The starting design is a 70-residue minibinder that sits against a dUTP diphosphatase from Bacillota.

Starting design: MKKDKEPAKIEYKEKDGSYDWIITGWVDGRLQFRKTGFVKNKKEFKKVKKQYKKNKKLMKKYAKKQNKKR

Target: MQQFDDIQKHLEKKSRNLAKYEEMTKKIPLPYKRFDKEIPALFRKDVRNAGFDLFARIPMPMTVEPGQAVFIPLNVATEIPPFAVGLLFQRSSTFSKWKVMLTNSVGVIDSLFCGDHDEWGAEFINVTQETAVINPGDKVCQAVFLPLLPVNPVEVDELGNADRG

Computed backbone of the complex, before any changes:
């Protein structure tokens, strides 16, 4: 009985923590717009998903031969709060499905990139020996939004700490 | 200015028989794609020019489709 009650209390705390998190996510709006409304909106099925899917806004299938790169618009412009950053990642399946990878590894979108025509975009390169094809509406990227630590760099001659080595 | 622009553009530099090239497409002034590549000879570059002409035609068709959605 006592051990069972302890387990139930632990599970109830986890449920309250999820509810708190869901309430917090409602308090930080992210204004955004779509350039093509037939392409899916910024969407997460579960608030615990780290990323929002992003889809290729291209006029036709794009072939990417070995060694070629392609820049692909991702259909959204955002107004990120100044205390946050948007990070643009490929999805785990991007290379296996489309044989391409991001040229910059991770895109960094700050709050200054906030105009009506500041569309997010990704550049991919085909590093394989196969022809790659990216189709309109392909789910090629994801966005993750993180808070920024508000730092002001201050140069010093010494840090005054022991080396960790 | 607008009347000087096509819905697509190809740019290239030739050096020692090789070509660095860029193909860019727009609709209503908005970027729709940009492709870049390198080819070692003129024969391969002719294929890139064919791709450019196809992309240009498709950009016109795509622009019509987007106007109907609006």
């Amino acid at each position: 009985m006592q051990q069972f009650d302890d387990i139930q209390k632990h599970l109830e705390k986890k449920s309250r923590n999820l509810a708190k998190y869901e309430e917090m996510t409602k308090k930080i709006p992210l204004p955004y717009k779509r350039f093509d409304k037939e392409i899916p909106a910024l969407f997460r099925k579960d608030v615990r998903n780290a990323g929002f899917d992003l889809f290729a806004r291209i006029p036709m299938p794009m072939t990417v031969e070995p060694g070629q790169a392609v820049f692909i618009p991702l259909n959204v412009a955002t107004e990120i709060p100044p205390f946050a950053v948007g990070l643009l990642f490929q999805r785990s399946s991007t290379f296996s499905k489309w044989k391409v990878m991001l040229t910059n590894s991770v895109g960094v979108i700050d709050s200054l990139f906030c105009g009506d025509h500041d569309e997010w975009g990704a550049e991919f390169i085909n590093v394989t020996q196969e022809t790659a094809v990216i189709n309109p509406g392909d789910k090629v990227c994801q966005a993750v939004f993180l808070p920024l630590l508000p730092v002001n760099p201050v140069e010093v001659d010494e840090l005054g700490n022991a080396d960790r080595g | 200015m607008k009347k000087d622009k096509e819905p697509a553009k190809i740019e290239y530099k030739e050096k020692d028989g090789s070509y660095d090239w860029i193909i860019t497409g727009w609709v209503d002034g908005r970027l729709q794609f940009r492709k870049t590549g390198f080819v070692k000879n003129k024969k391969e570059f002719k294929k890139v020019k064919k791709q450019y002409k196809k992309n240009k035609k498709l950009m016109k068709k795509y622009a019509k489709k987007q106007n109907k959605k609006r």

The binder's third strand runs along a target strand, with backbone hydrogen bonds from Arg34 to target Phe71 and from Thr36 to target Ala69. Its helix covers Pro59 and Met60 in a target loop. All structures here are modeled, so every effect on binding is a prediction, not a measurement.

Trial 1. Binder Thr36 bonds to the backbone of target Ala69, and Asn55 in the helix rests on target Met60. What do the swaps T36S and N55Y do together?

Result: A predicted gain, and both are kept. Ser36 preserves the backbone bond, while Tyr55 reaches target Met62 as well as Met60. Binder Lys35 gains a hydrogen bond to target Gln68, though binder Phe33 leaves Met60. The ring's wider coverage may explain the gain, but neither swap is tested alone.

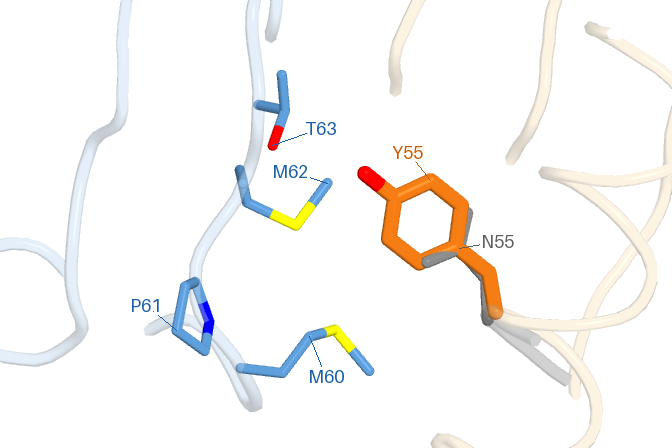
N55Y beside target Met60 and Met62, with the old side chain gray, the new one orange and target residues blue. Here and below, any dashes link polar atoms that lie close in one sampled model; the text counts only contacts that most of the models share.

Trial 2. Binder Ser36 holds target Ala69 through its backbone. What happens with S36V?

Result: It ranks far worse than the best design so far. The binder has no reliable placement. Valine is shaped like the threonine tolerated earlier, which suggests that the hydroxyl matters.

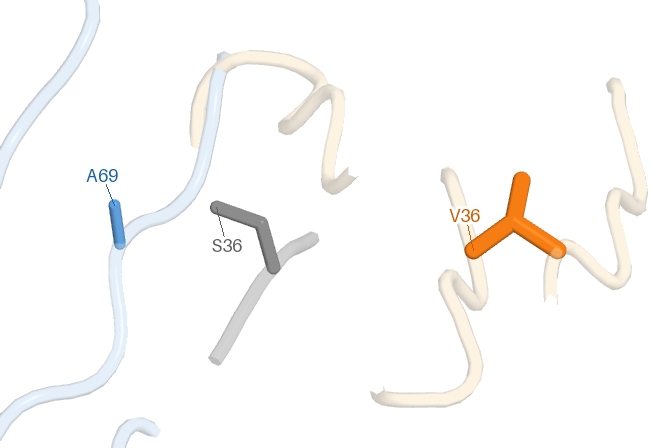
S36V, overlaid on the earlier pose, beside target Ala69.

Trial 3. In the binder's helix, Leu58 leans on target Met60 and Gln66 grazes target Asp36. How do L58F and Q66F fare?

Result: The pair is computed to be strongly unfavorable. No convincing complex forms. A rigid ring might crowd Met60, but either swap could be responsible.

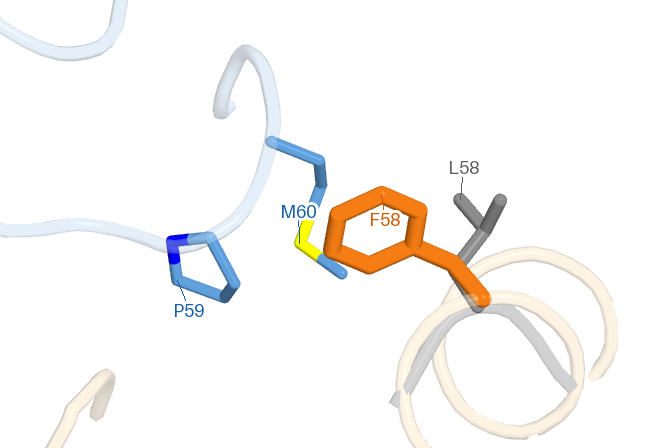
L58F, overlaid on the earlier pose, by target Pro59 and Met60.

Trial 4. What about Q66H alone, replacing the glutamine that brushes target Asp36?

Result: It is predicted to be neutral and is not kept. His66 makes no lasting target contact, so the original touch probably contributes little.

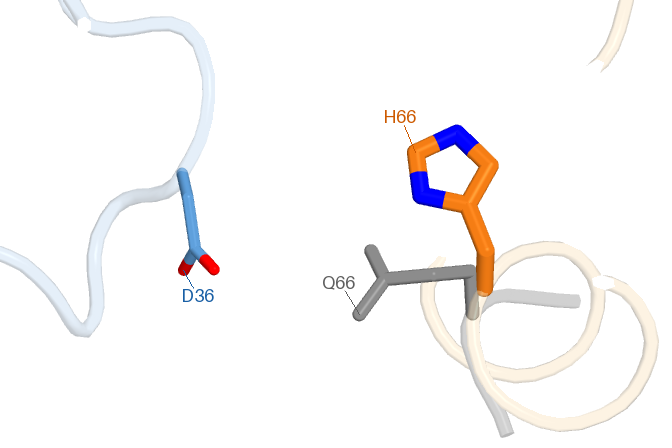
Q66H near target Asp36.

Trial 5. Binder Lys69 forms a salt bridge with target Glu38. What does K69R bring?

Result: It ranks about the same, and lysine stays. Arginine retains the bridge and also lies against Glu38, so either positive side chain seems to serve.

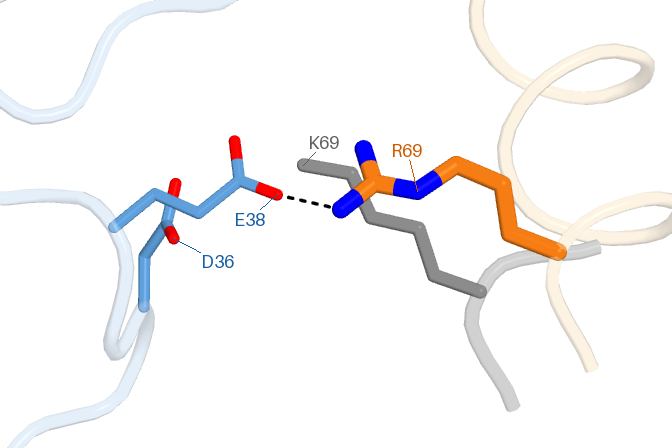
K69R with target Asp36 and Glu38.

Trial 6. Binder Lys35 hydrogen-bonds to target Gln68 and the backbone of target Thr63. What follows the charge reversal K35E?

Result: A large predicted loss. The model cannot place the binder with confidence. Glutamate cannot donate hydrogen bonds as lysine does, and its charge may sit poorly near target Val70 and the backbone oxygens.

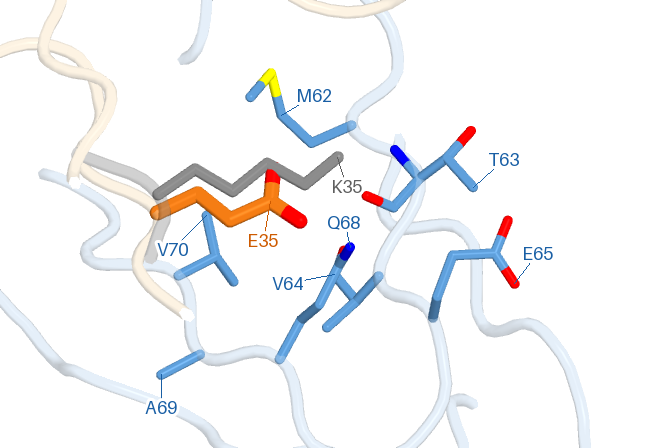
K35E, overlaid on the earlier pose, among target Thr63, Glu65, Gln68 and Val70.

Trial 7. Binder Arg34 pairs backbones with target Phe71 and rests against it, while Gly37 skims target Gln68. What comes of R34W with G37S?

Result: The combination is predicted to be very harmful. No dependable pose emerges. Added bulk at either position could disturb the strand pairing.

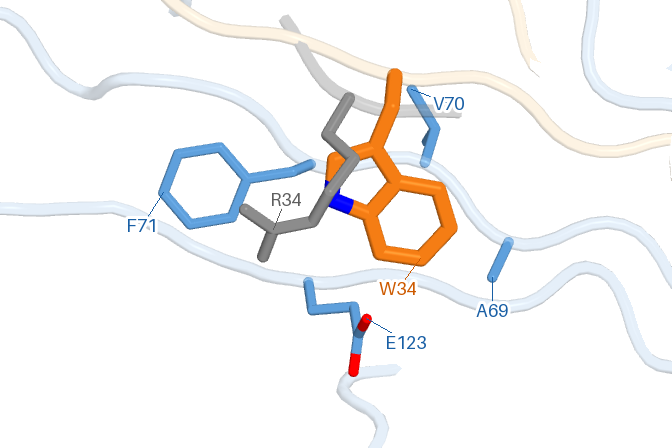
R34W beside target Phe71 and Glu123.

Trial 8. Binder Met1, in a loop, has no steady partner, and Tyr55 covers target Met60 and Met62. Where do M1S and Y55V lead?

Result: The variant ranks worse. Val55 loses both methionines and the binder shifts. Its Arg34 gains a salt bridge to target Glu123, but its Leu31 loses a backbone hydrogen bond to target Arg57, among other changes. Valine's short reach is the likelier cause, though it is not isolated.

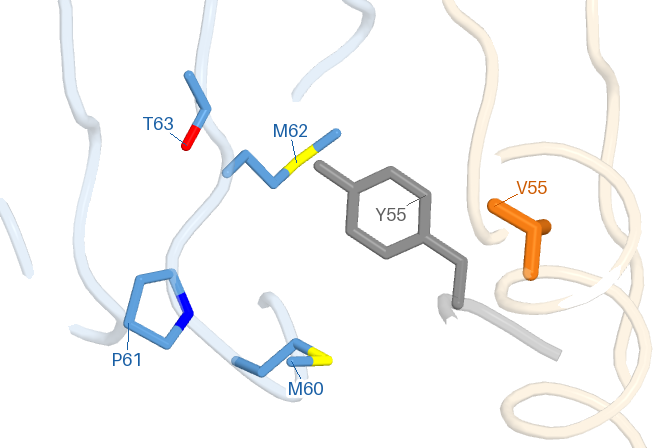
Y55V with target Met60 and Met62.

Trial 9. Binder Gln32 hydrogen-bonds to target Arg57, and both it and binder Tyr62 touch target Pro59. What do Q32D and Y62L do?

Result: They are predicted to be severely deleterious. The complex loses any well-defined arrangement. Aspartate might attract Arg57, but the shorter side chains may fail to enclose Pro59.

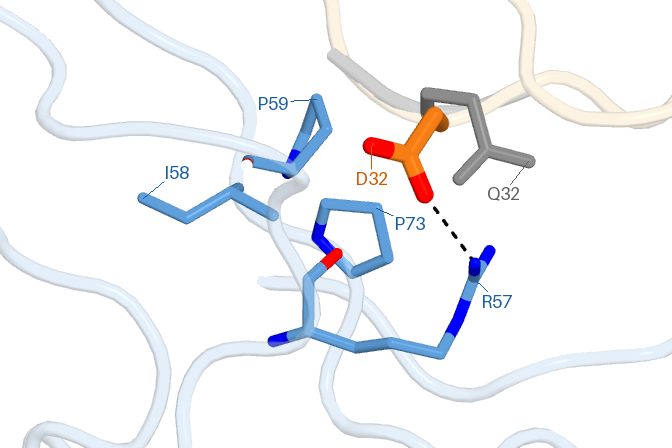
Q32D near target Arg57 and Pro59.

Trial 10. Binder Arg30 touches target Phe35 near the like-charged target Arg57, and Arg34 lies on target Phe71. How does R30K with R34D compare?

Result: It ranks far worse. No trustworthy pose is found. Lysine conserves charge, so suspicion falls on Asp34, which offers Phe71 little surface and may repel target Glu123, but the swaps are not separated.

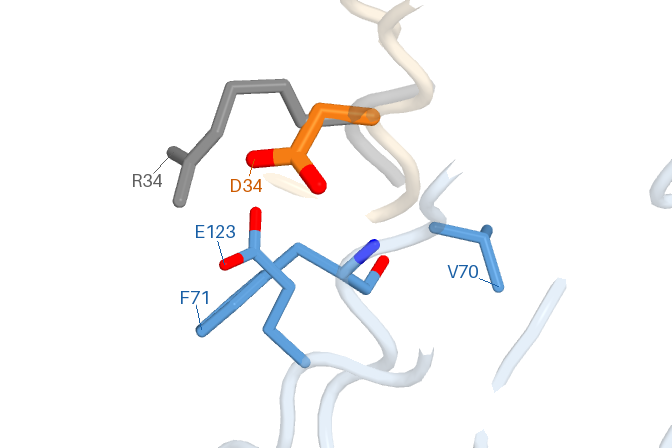
R34D, overlaid on the earlier pose, by target Phe71 and Glu123.

Trial 11. Binder Leu31 contacts target Phe71 and makes a backbone hydrogen bond to target Arg57, while Gln66 just reaches target Asp36. What about L31E and Q66D?

Result: A steep predicted loss. The binder's position becomes uncertain. Charge against the Phe71 ring, or one acid beside another at Asp36, could account for it.

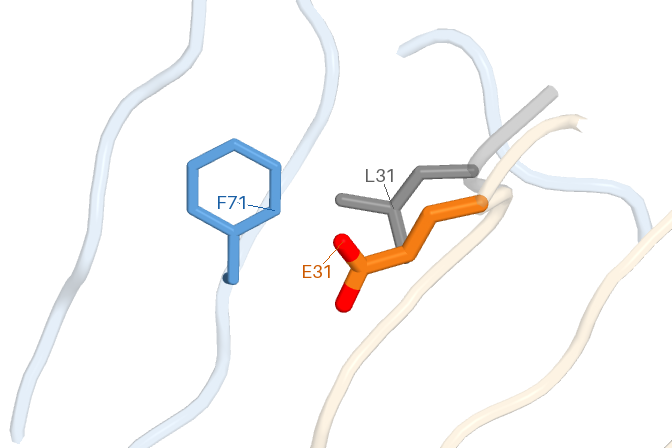
L31E beside target Phe71.

Trial 12. Binder Lys35 still bonds to target Thr63 and Gln68. What does the nonpolar swap K35L do?

Result: It is computed to be strongly favorable and joins the best design so far. Leu35 settles against target Val70. New hydrogen bonds link binder Gln51 to Gln68 and binder Tyr55 to the Thr63 backbone. This spot apparently prefers a hydrophobic side chain, with the helix taking over lysine's polar partners.

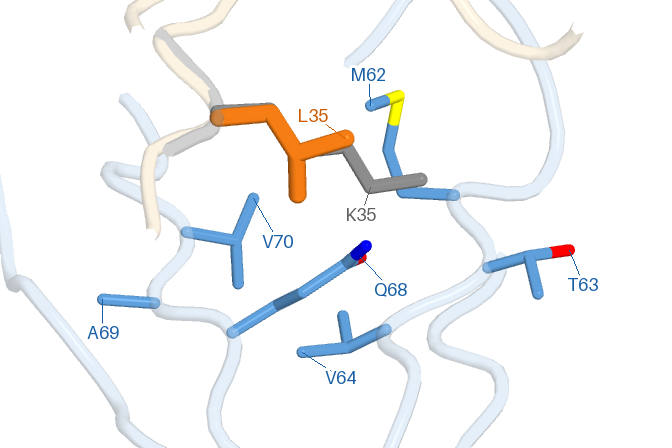
K35L among target Thr63, Gln68 and Val70.

Trial 13. Binder Tyr55 now bonds to target Thr63 while covering Met60 and Met62, and Tyr62 rests on target Pro59. What if Y55F and Y62F remove both hydroxyls?

Result: The pair is predicted to be very harmful. Both rings keep their packing, and binder Phe33 regains Met60, but the bond to Thr63 disappears, a plausible source of the loss.

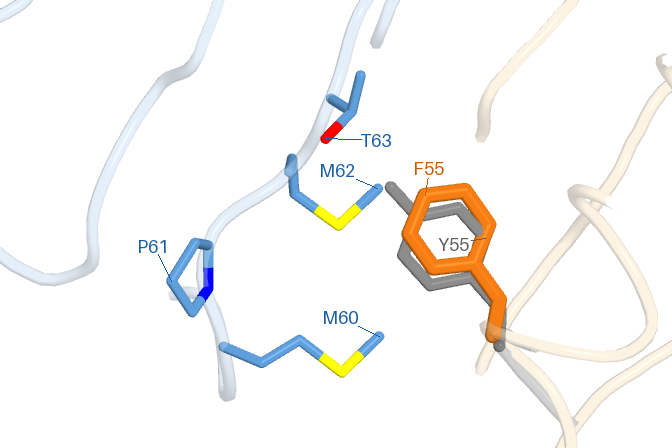
Y55F with target Met60, Met62 and Thr63.

Trial 14. And Y55F alone, changing only the tyrosine that meets target Met60, Met62 and Thr63?

Result: It too ranks far worse. Phe55 still covers the methionines, and binder Phe33 and Leu35 even add packing. Removing this hydroxyl is enough for a large predicted loss, probably because its backbone bond anchors the helix.

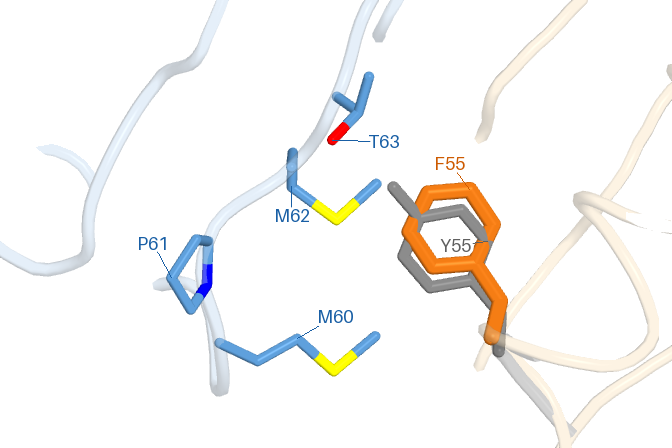
Y55F beside target Met60 through Thr63.

Trial 15. Binder Val27, on the second strand, has no stable target contact, and Phe33 lies on target Pro59 and Met62. What do V27Y and F33W bring?

Result: They are predicted to be beneficial, and both carry forward. Tyr27 finds no steady partner, while Trp33 keeps both of phenylalanine's. Binder Arg34 gains a salt bridge to target Glu123, Leu35 reaches target Met62, and Tyr55 adds a bond to the backbone of target Pro61. The larger ring may improve the seating, though its share is not isolated.

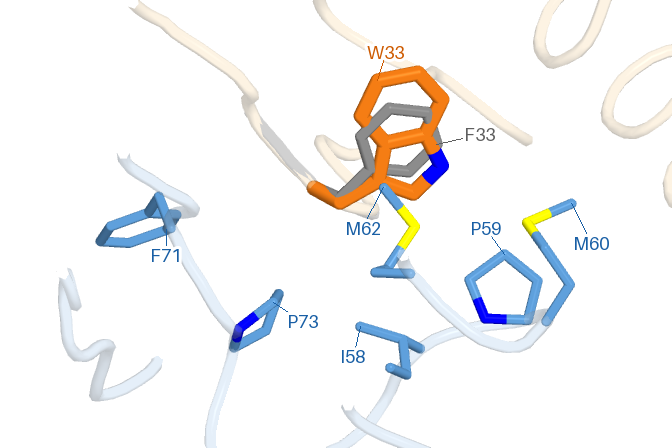
F33W by target Pro59 and Met62.

Trial 16. Binder Ser36 remains paired with the backbone of target Ala69. How does S36L fare?

Result: It is computed to be highly unfavorable. No credible placement remains. Together with valine, this points to a preference for a small hydroxyl-bearing residue, which the backbone contact alone does not explain.

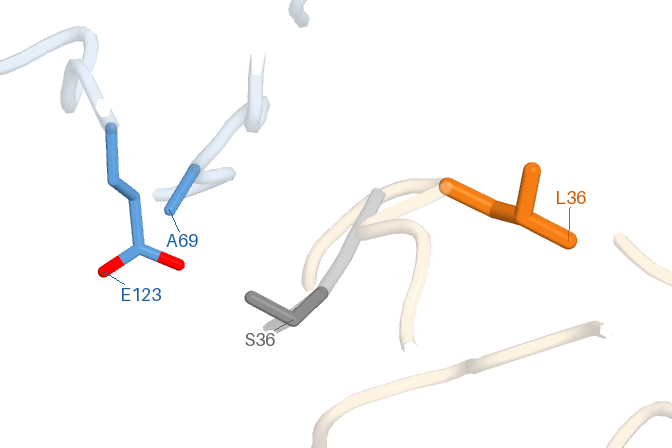
S36L, overlaid on the earlier pose, near target Ala69 and Glu123.

Trial 17. Binder Arg30 sits on target Phe35, close to the positive target Arg57. What does R30H change?

Result: It is predicted to be harmless but no better, so arginine stays. His30 touches target His117 instead. Relief from repulsion may offset leaving Phe35.

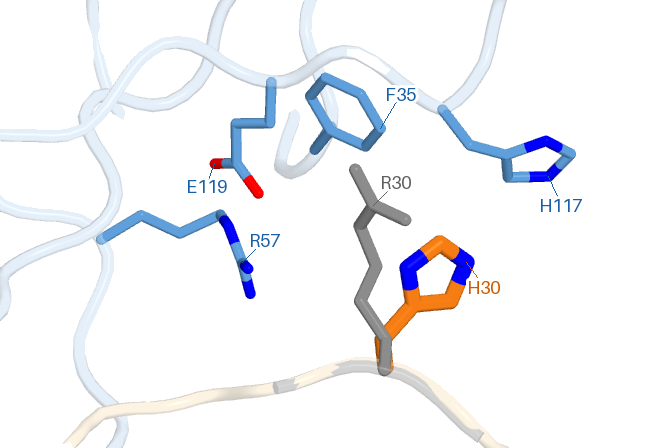
R30H among target Phe35, Arg57 and His117.

The best design overall comes from trial 15. It carries V27Y, F33W, K35L, T36S and N55Y, ranks far better than the start, and has a confidently predicted interface.

Final design: MKKDKEPAKIEYKEKDGSYDWIITGWYDGRLQWRLSGFVKNKKEFKKVKKQYKKYKKLMKKYAKKQNKKR

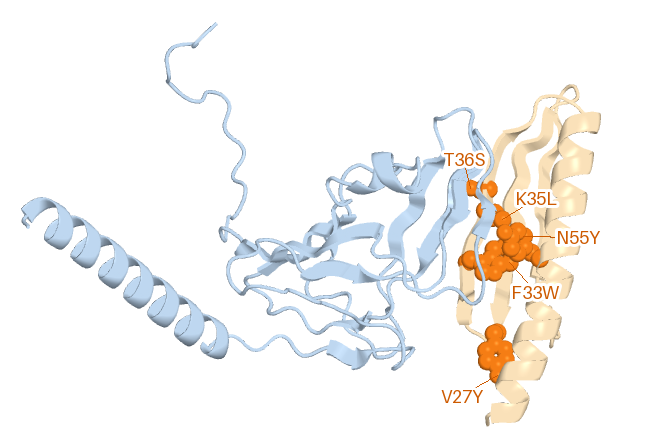
The final complex, with the target pale blue, the binder pale orange and side chains that differ from the start as orange spheres.

So what does this target want? The predictions favor a binder strand whose positions 34 and 36 pair with the backbone of target Phe71 and Ala69. Along it, they favor leucine at 31 against target Phe71, glutamine at 32 for target Arg57, an aromatic ring at 33 over target Pro59 and Met62, arginine at 34 toward target Glu123, leucine at 35 on target Val70, and serine or threonine at 36.

In the binder's helix, they favor tyrosine at 55, its ring on the target's methionines and its hydroxyl within reach of the target backbone. Binder Gln51 adds hydrogen bonds, while Leu58, Met59 and Tyr62 cover target Pro59 and Met60.

The predictions argue against glutamate at binder position 35, valine or leucine at 36, and losing the hydroxyl at 55. Acids at 31, 32 and 34 and bulky rings at 34 and 58 also look risky, although each appears only alongside another swap.